The target is an N-acetyltransferase from Oscillospiraceae.

Target sequence: MNTDITIRTRRLTLVPLSMKYLNSTCEYAMNAENARLMVYLPAESRKEVEDFIKSAQAQWALARPDICEFAVLLEGKHIGGITMYFEGDYTRGELGWIIHRDYWGRGYAAEAAKGMIDYFADAMKLKRFIAHCDEENQASARVMEKLGMTYVETHGGRFNRATDGERREKLYEIKLD

Starting minibinder: MEKKKIKIRKFKDEDGNVLSAIILRYRGRVYSKIASDDKTEEQLREKIESMSFEEVEKEFGVYRFDP

Computed backbone of the complex, before any changes:
């Protein structure tokens, strides 16, 4: 994958995640309020975040990545992360995101996700995109609805790092013509 | 119930160290984890086969942003 990829939206620039963003990633990935309903967060150490970013860089070095991790920049400020996970030999993409809590409520998650969908639909001819959120994460469900995604189902089998026990998650999808 | 599928990709970090990205596909999800050397990579590969879904989520969870 070309590490010079840049996705531009009205307010945002999405760039390949790299070690230059280690400190700013820690600001949201290690923050419990930011990550309360996330499956894999909060990160428990700076080393966990470092290992994550190194893994993201390894994926960017592959000709056919399984996962593309982006830093979300607002006028150069790193405010979050957004991910595309590839399935079905590049027939379906799954999105995941996190926005720094100080930037919530301003439409940045939806804008970043729209940019991701538009880019990969064009560049890789992906026709189907999905996303999951914790059943209690109403803000993320609203983002998926703003993207034109359709609710599919709620199912069990979700285990969030910050909470005990099995939880339920919502699945959303969008199919493009 | 789904089988675990593991892919190993070698790469160099910015200091020139050779590392392994372990990519795991399991139950419709894609996970990635770095092993710093061949011994650690082998240990993790052996461990993955016996992991429950909950153990997989704990071990690989830091590498996904699922809201």
């Amino acid at each position: 994958m070309n590490t010079d990829i840049t996705i531009r939206t009205r307010r945002l620039t999405l760039v390949p995640l790299s070690m230059k963003y280690l400190n700013s990633t820690c600001e949201y990935a290690m923050n419990a309020e930011n990550a309360r309903l996330m499956v894999y967060l909060p990160a428990e150490s700076r080393k966990e975040v470092e290992d994550f970013i190194k893994s993201a860089q390894a994926q960017w070095a592959l000709a056919r990545p399984d996962i593309c991790e982006f830093a979300v920049l607002l006028e150069g400020k790193h405010i979050g992360g957004i991910t595309m996970y590839f399935e079905g030999d590049y027939t379906r993409g799954e999105l995941g995101w996190i926005i720094h809590r100080d930037y919530w409520g301003r439409g940045y998650a939806a804008e970043a996700a729209k940019g991701m969908i538009d880019y990969f639909a064009d560049a890789m001819k992906l026709k189907r995109f999905i996303a999951h959120c914790d059943e209690e994460n109403q803000a993320s469900a609203r983002v998926m609805e703003k993207l034109g995604m359709t609710y599919v189902e709620t199912h069990g089998g979700r285990f969030n790092r910050a909470t005990d026990g099995e939880r339920r998650e919502k699945l959303y999808e969008i199919k493009l013509d | 119930m789904e089988k675990k599928k593991i892919k190993i990709r070698k790469f160099k970090d910015e200091d020139g160290n050779v590392l392994s990205a372990i990519i795991l596909r399991y139950r419709g999800r894609v996970y990635s984890k770095i092993a710093s050397d061949d011994k650690t990579e082998e240990q993790l590969r052996e461990k993955i086969e016996s992991m429950s879904f909950e153990e997989v989520e704990k071990e690989f969870g830091v590498y996904r942003f699922d809201p």

All structures and binding effects here are predictions from computer-built interfaces, not measurements.

## Valine to histidine at 30

For V30->H, the predicted outcome is a loss of affinity. V30 sits on the binder's third strand and rests against the target's I67, a simple hydrophobic pairing. Histidine is larger and more polar, so it may fit this spot poorly, but the variant has no reliable docked structure to inspect. The starting design remains the template, the best design so far, on which each new variant is built.

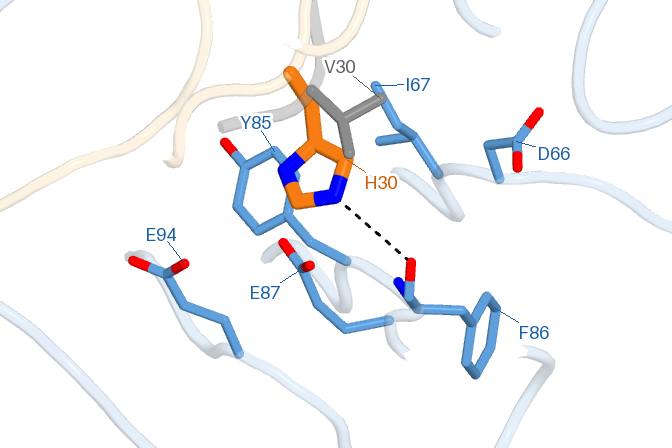
V30->H near target I67, Y85 and E87, with the old side chain gray, the new one orange and target residues blue. The close-ups each come from a single predicted structure, whose polar contacts are dashed; the description keeps to bonds found in a majority of the models.

## Arginine to methionine at 29

Compared with the template, R29->M is predicted to produce looser binding. On the same strand, the binder's R29 hydrogen-bonds to target Y40 and forms a salt bridge with target E169. Methionine keeps much of the length but has no charge and cannot donate a side-chain hydrogen bond. Its placement on the target becomes uncertain, and R29 stays.

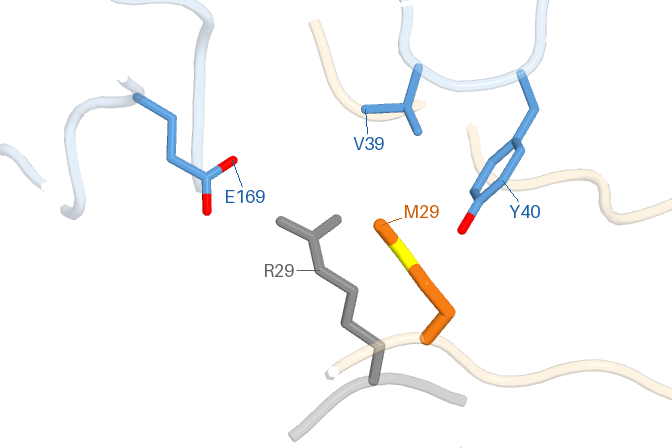
R29->M with target V39, Y40 and E169.

## Valine to phenylalanine at 30

What is modeled here is V30->F, and it appears to impair binding. Phenylalanine is hydrophobic like valine, yet this variant also fails to settle convincingly on the target. With both rings faring worse, the likely lesson is that the space beside target I67 suits a compact side chain. Valine's natural preference for strands may help too.

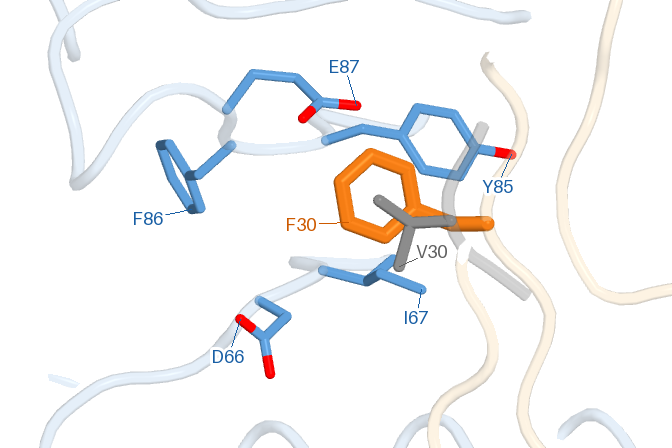
V30->F beside target I67, Y85 and F86.

## Arginine to asparagine at 29

R29->N in the binder is predicted to weaken binding to the target. Asparagine can donate hydrogen bonds, but it is neutral and much shorter than arginine. It cannot reproduce the salt bridge to target E169 and may not reach target Y40. No dependable binding arrangement emerges.

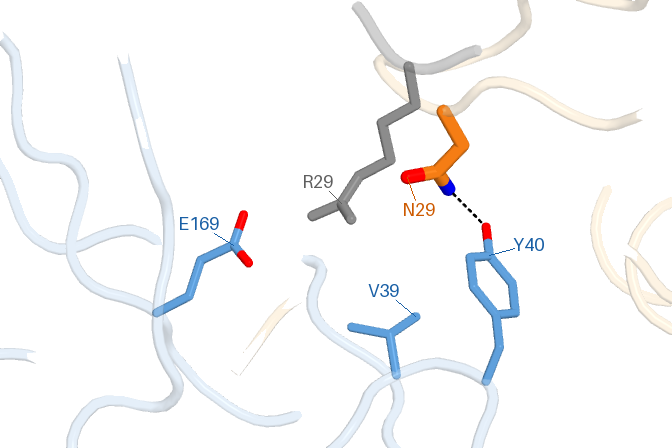
R29->N alongside target V39, Y40 and E169.

## Arginine to glutamine at 29

The prediction for R29->Q is a loss of affinity. Glutamine offers the same amide as asparagine with more reach, but the complex is again too uncertain to read. All three replacements lack arginine's positive charge, which points to the pairing with target E169 as a likely reason to keep it.

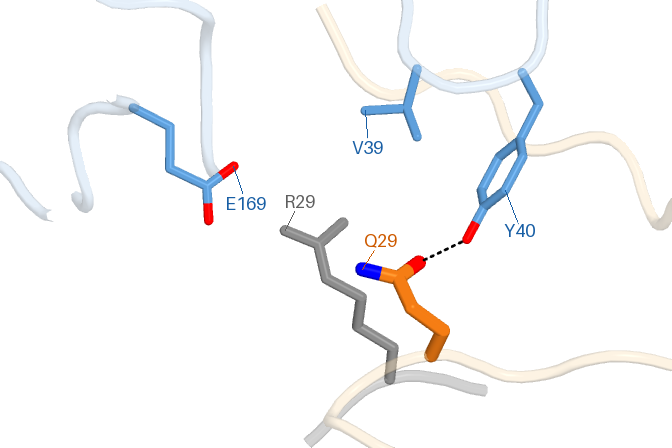
R29->Q shown with target V39, Y40 and E169.

## Tyrosine to methionine at 31

Y31->M gives predicted binding about equivalent to the template's. The binder's Y31, also on the third strand, lies against target Y40, and methionine keeps that contact, so an aromatic ring seems optional. Elsewhere, binder R9 gains a salt bridge to target D66, while binder S32 loses its hydrogen bond to target S55. With no net advantage, the template keeps Y31.

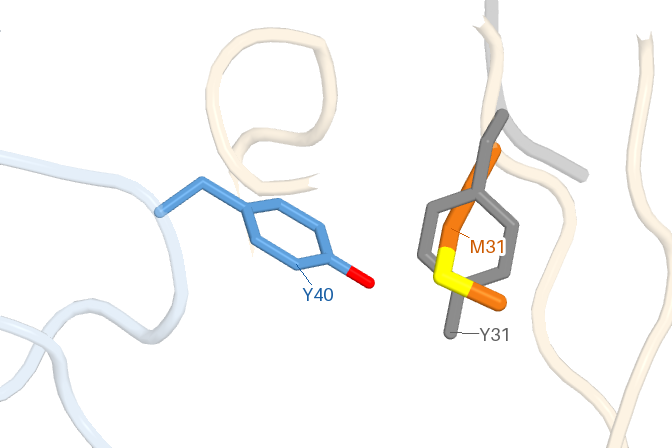
Y31->M next to target Y40.

## Phenylalanine to leucine at 65

This variant models F65->L, which appears to enhance binding. In the binder's C-terminal tail, F65 nestles among target L41, F52, G81, W97 and I98, while its backbone hydrogen-bonds to target Y85 and W97. Leucine keeps those bonds and most of the packing, trading L41 for G96.

A smaller, branched hydrophobe may sit more comfortably in this pocket than a flat ring, though the contacts differ too little to be sure. L65 joins the template.

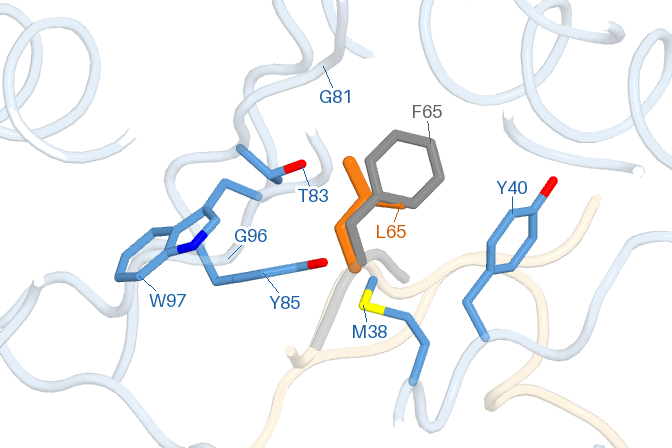
F65->L among target G81, Y85, G96 and W97.

## Proline to lysine at 67

P67->K in the binder is expected to weaken binding. P67, the last residue of the tail, touches target S140, and its backbone hydrogen-bonds to target D134 and R158. Lysine swaps a compact, rigid ring for a long, flexible, charged chain, which could unsettle those bonds. That remains an inference, since the variant cannot be placed with confidence. Proline stays.

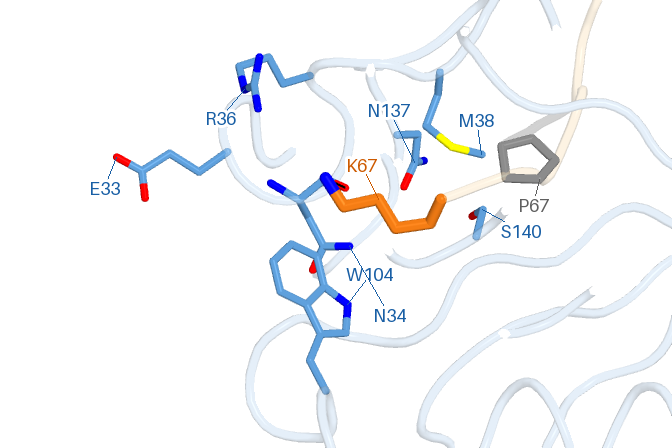
P67->K near target M38, W104, N137 and S140.

## Arginine to histidine at 64

For R64->H, the predicted outcome is a large loss of affinity. The binder's R64 lies along target Y85 and forms a salt bridge with target E94. Arginine suits both jobs, with a long chain to lay against a ring and a charged tip to meet an acid. Histidine is shorter and mostly neutral, which plausibly explains why no trustworthy complex results. The template keeps R64.

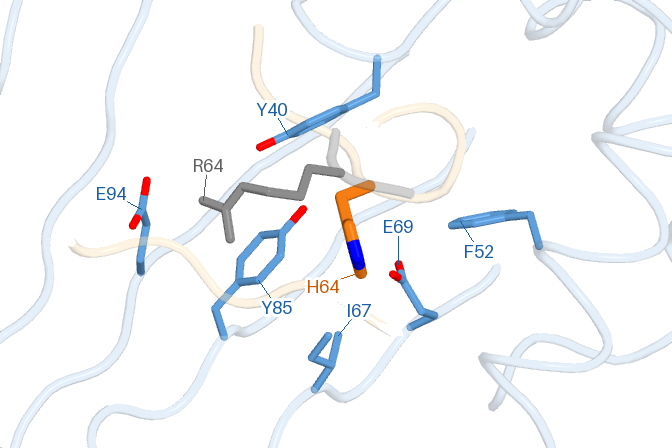
R64->H with target Y40, Y85 and E94.

## Glutamate to valine at 57

Against the template, E57->V is predicted to produce much tighter binding. E57, on the binder's second helix, only grazes target V39 in the current template. Valine packs against target Y40 and F159, while binder F53 also gains contact with F159 and binder R29 with target H132.

A nonpolar side chain is probably a better neighbor for these aromatic rings than a carboxylate, which prefers water. V57 is carried forward along with L65.

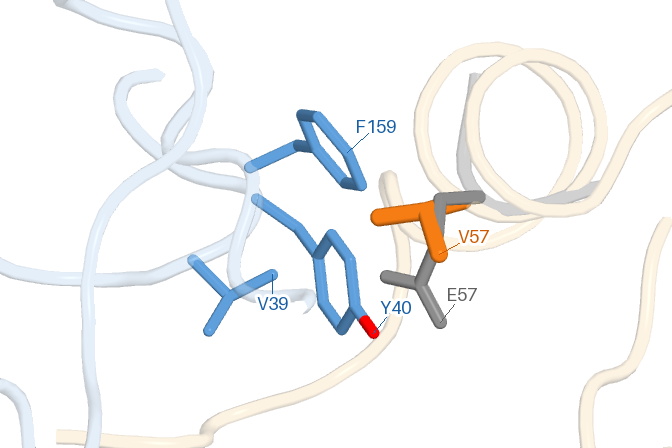
E57->V beside target V39, Y40 and F159.

## Glycine to isoleucine at 61

Here the modeled substitution is G61->I, and it appears to impair binding severely. G61, in the loop leading into the binder's tail, just brushes target Y40. Isoleucine packs against that ring and binder I34 gains contact with target D51, but binder S32 loses its hydrogen bond to target S55.

These shifts hardly account for so large a drop. Glycine may allow a backbone bend that isoleucine resists, and it stays in the template.

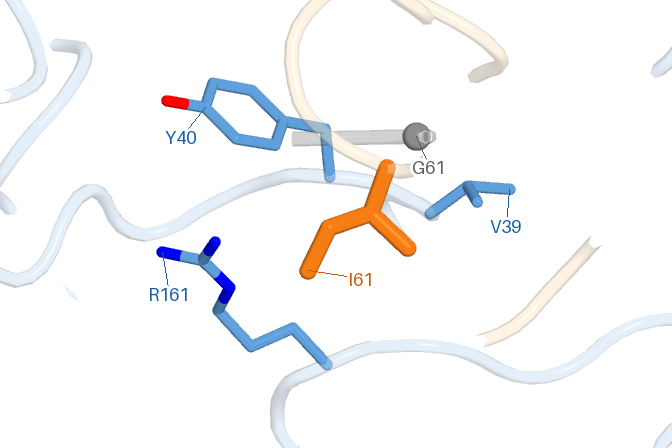
G61->I near target V39, Y40 and R161.

## Tyrosine to phenylalanine at 63

Y63->F in the binder is predicted to leave binding roughly as it is. In the tail, Y63 contacts target D51, F52 and S55. Without the hydroxyl, the ring keeps F52 but otherwise shifts to target Y40, L41, A43, E48 and V49, and binder F53 loses target F159. Either ring seems acceptable, and touching more residues brings no evident benefit. Y63 is retained.

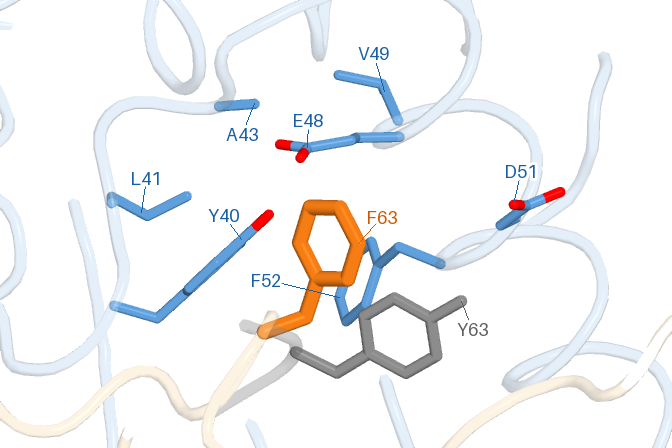
Y63->F among target Y40, L41, E48, D51 and F52.

## Lysine to alanine at 33

The predicted outcome of K33->A is a gain of affinity. K33, on the binder's third strand, has no consistent contact with the target, and alanine only skims target S55.

The differences lie elsewhere. Binder K7, F11 and I23 gain packing against target D66, K54 and Q59, respectively. Binder R29 gives up a salt bridge to target E94, and binder F53 loses target G157 and F159. Trimming the lysine may let the binder's sheet settle differently, though the cause is unclear. A33 joins V57 and L65 in the template.

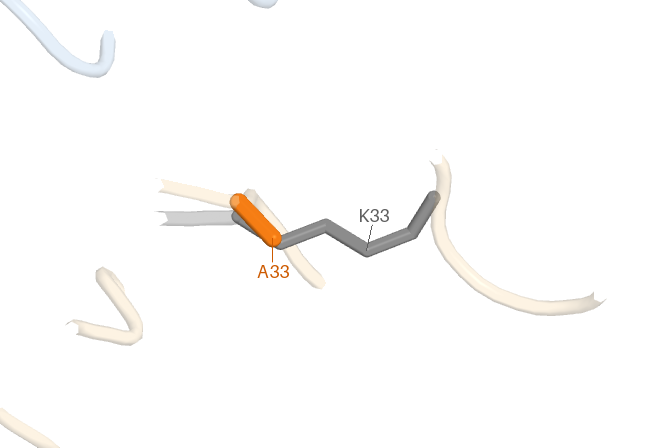
K33->A, with no target residue close enough to be drawn.

## Proline to tyrosine at 67

Relative to the template, P67->Y is computed to produce much looser binding. Tyrosine finds new packing against target M38, I98, W104 and N137, but proline's backbone hydrogen bonds to target D134 and R158 disappear, as does its contact with S140. Farther away, binder K7 and I23 lose the packing they had just gained, although some other contacts form.

As with lysine, a large side chain seems to disturb the tail's tip, and extra hydrophobic contact does not make up for it. P67 stays.

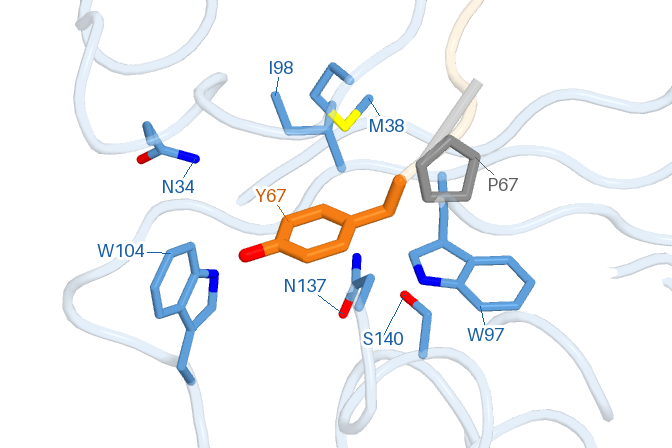
P67->Y with target M38, I98, W104, N137 and S140.

## Arginine to threonine at 25

What is modeled next is R25->T, and it appears to leave binding largely unaffected. On the binder's second strand, R25 forms a salt bridge with target D66 and a hydrogen bond to the backbone of target F86. Threonine loses both and makes only glancing contact with target E87.

Not every salt bridge is essential, then, perhaps in this case because binder K7 also pairs with target D66 in the template. R25 remains.

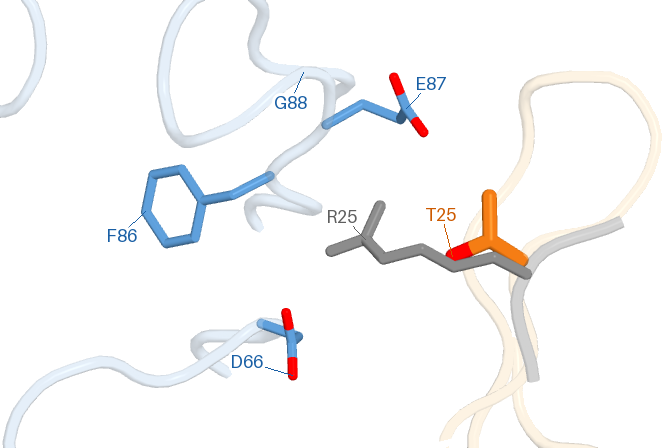
R25->T near target D66, F86 and E87.

## Glutamate to methionine at 14

E14->M in the binder is expected to leave binding about the same. E14 sits in a loop after the first strand and touches target M19. Methionine might seem a natural partner for another methionine, but it forms no lasting contact. The position looks peripheral, and the template is unchanged.

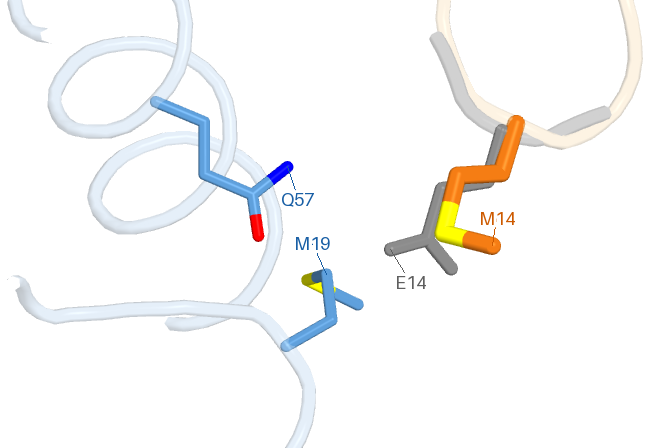
E14->M near target M19 and Q57.

## Arginine to glutamate at 29

For R29->E, the prediction is a large loss of affinity. In the current template, the binder's R29 packs against and hydrogen-bonds to target H132, and still forms its salt bridge with target E169. Glutamate loses these interactions and puts a negative charge near target E94 and E169. The binder's D66 gains a salt bridge to target R158 but also comes close to E169.

Neutral replacements fared worse than arginine and a charge reversal fares far worse, as expected if this acidic patch wants a positive partner. R29 is kept.

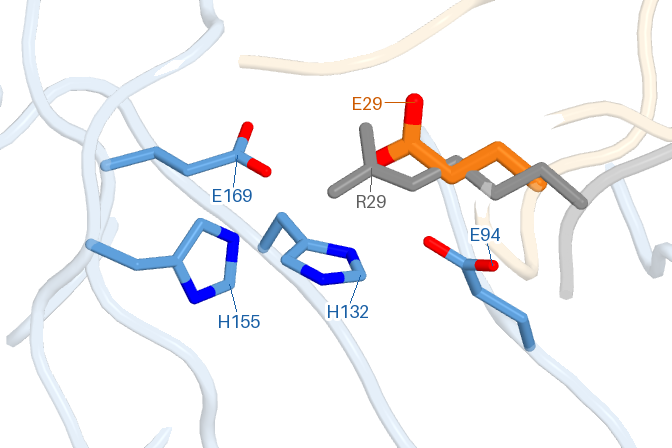
R29->E facing target E94, H132, H155 and E169.

## Aspartate to glutamate at 66

D66->E in the binder yields predicted binding about equal to the template's. Both acids pack against target V39 and use their backbone to hydrogen-bond to target V39 and R158. The extra length merely swaps one nearby negative charge, target E94, for another, target E169. The backbone probably does most of the work here, and the template keeps aspartate.

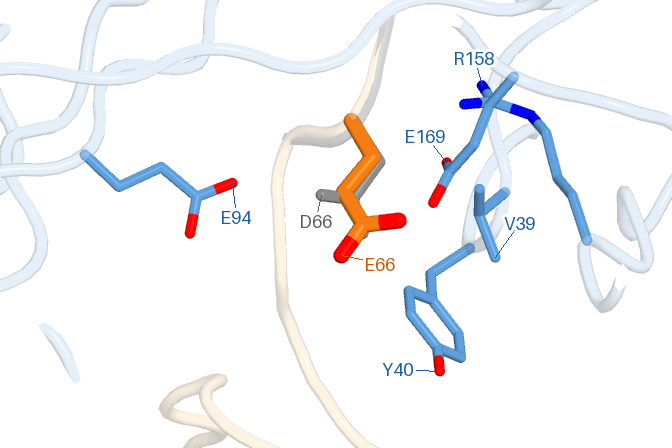
D66->E with target V39, E94, R158 and E169.

## What this target wants

The best design carries F65->L, E57->V and K33->A. It is predicted to bind far better than the starting design, with a confidently modeled interface.

Final sequence: MEKKKIKIRKFKDEDGNVLSAIILRYRGRVYSAIASDDKTEEQLREKIESMSFEEVVKEFGVYRLDP

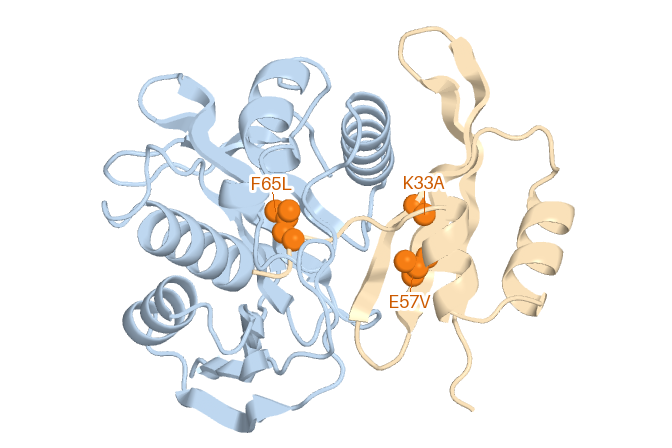
The whole final complex, with the target pale blue, the binder pale orange and the side chains that differ from the start as orange spheres.

The predictions favor a binder anchored by its C-terminal tail. That means an aromatic ring at 63 against target F52, arginine at 64 to pair with target E94, and leucine at 65 beside target W97 and I98. Either acid serves at 66, while proline at 67 preserves the backbone bonds to target D134 and R158. Glycine at 61 is preferred on the way into this tail.

On the binder's third strand, they favor arginine at 29 for target E169 and H132, compact valine at 30 against target I67, and alanine over lysine at 33. On the second helix, valine is strongly preferred to glutamate at 57, although its direct target contacts do not persist in the final model. Binder positions 14, 25 and 31 each tolerate the alternative tried.

The changes to avoid, by these predictions, are removing or reversing the positive charge at 29, replacing arginine with histidine at 64, and adding bulk at 30, 61 or 67, even where it creates new contacts.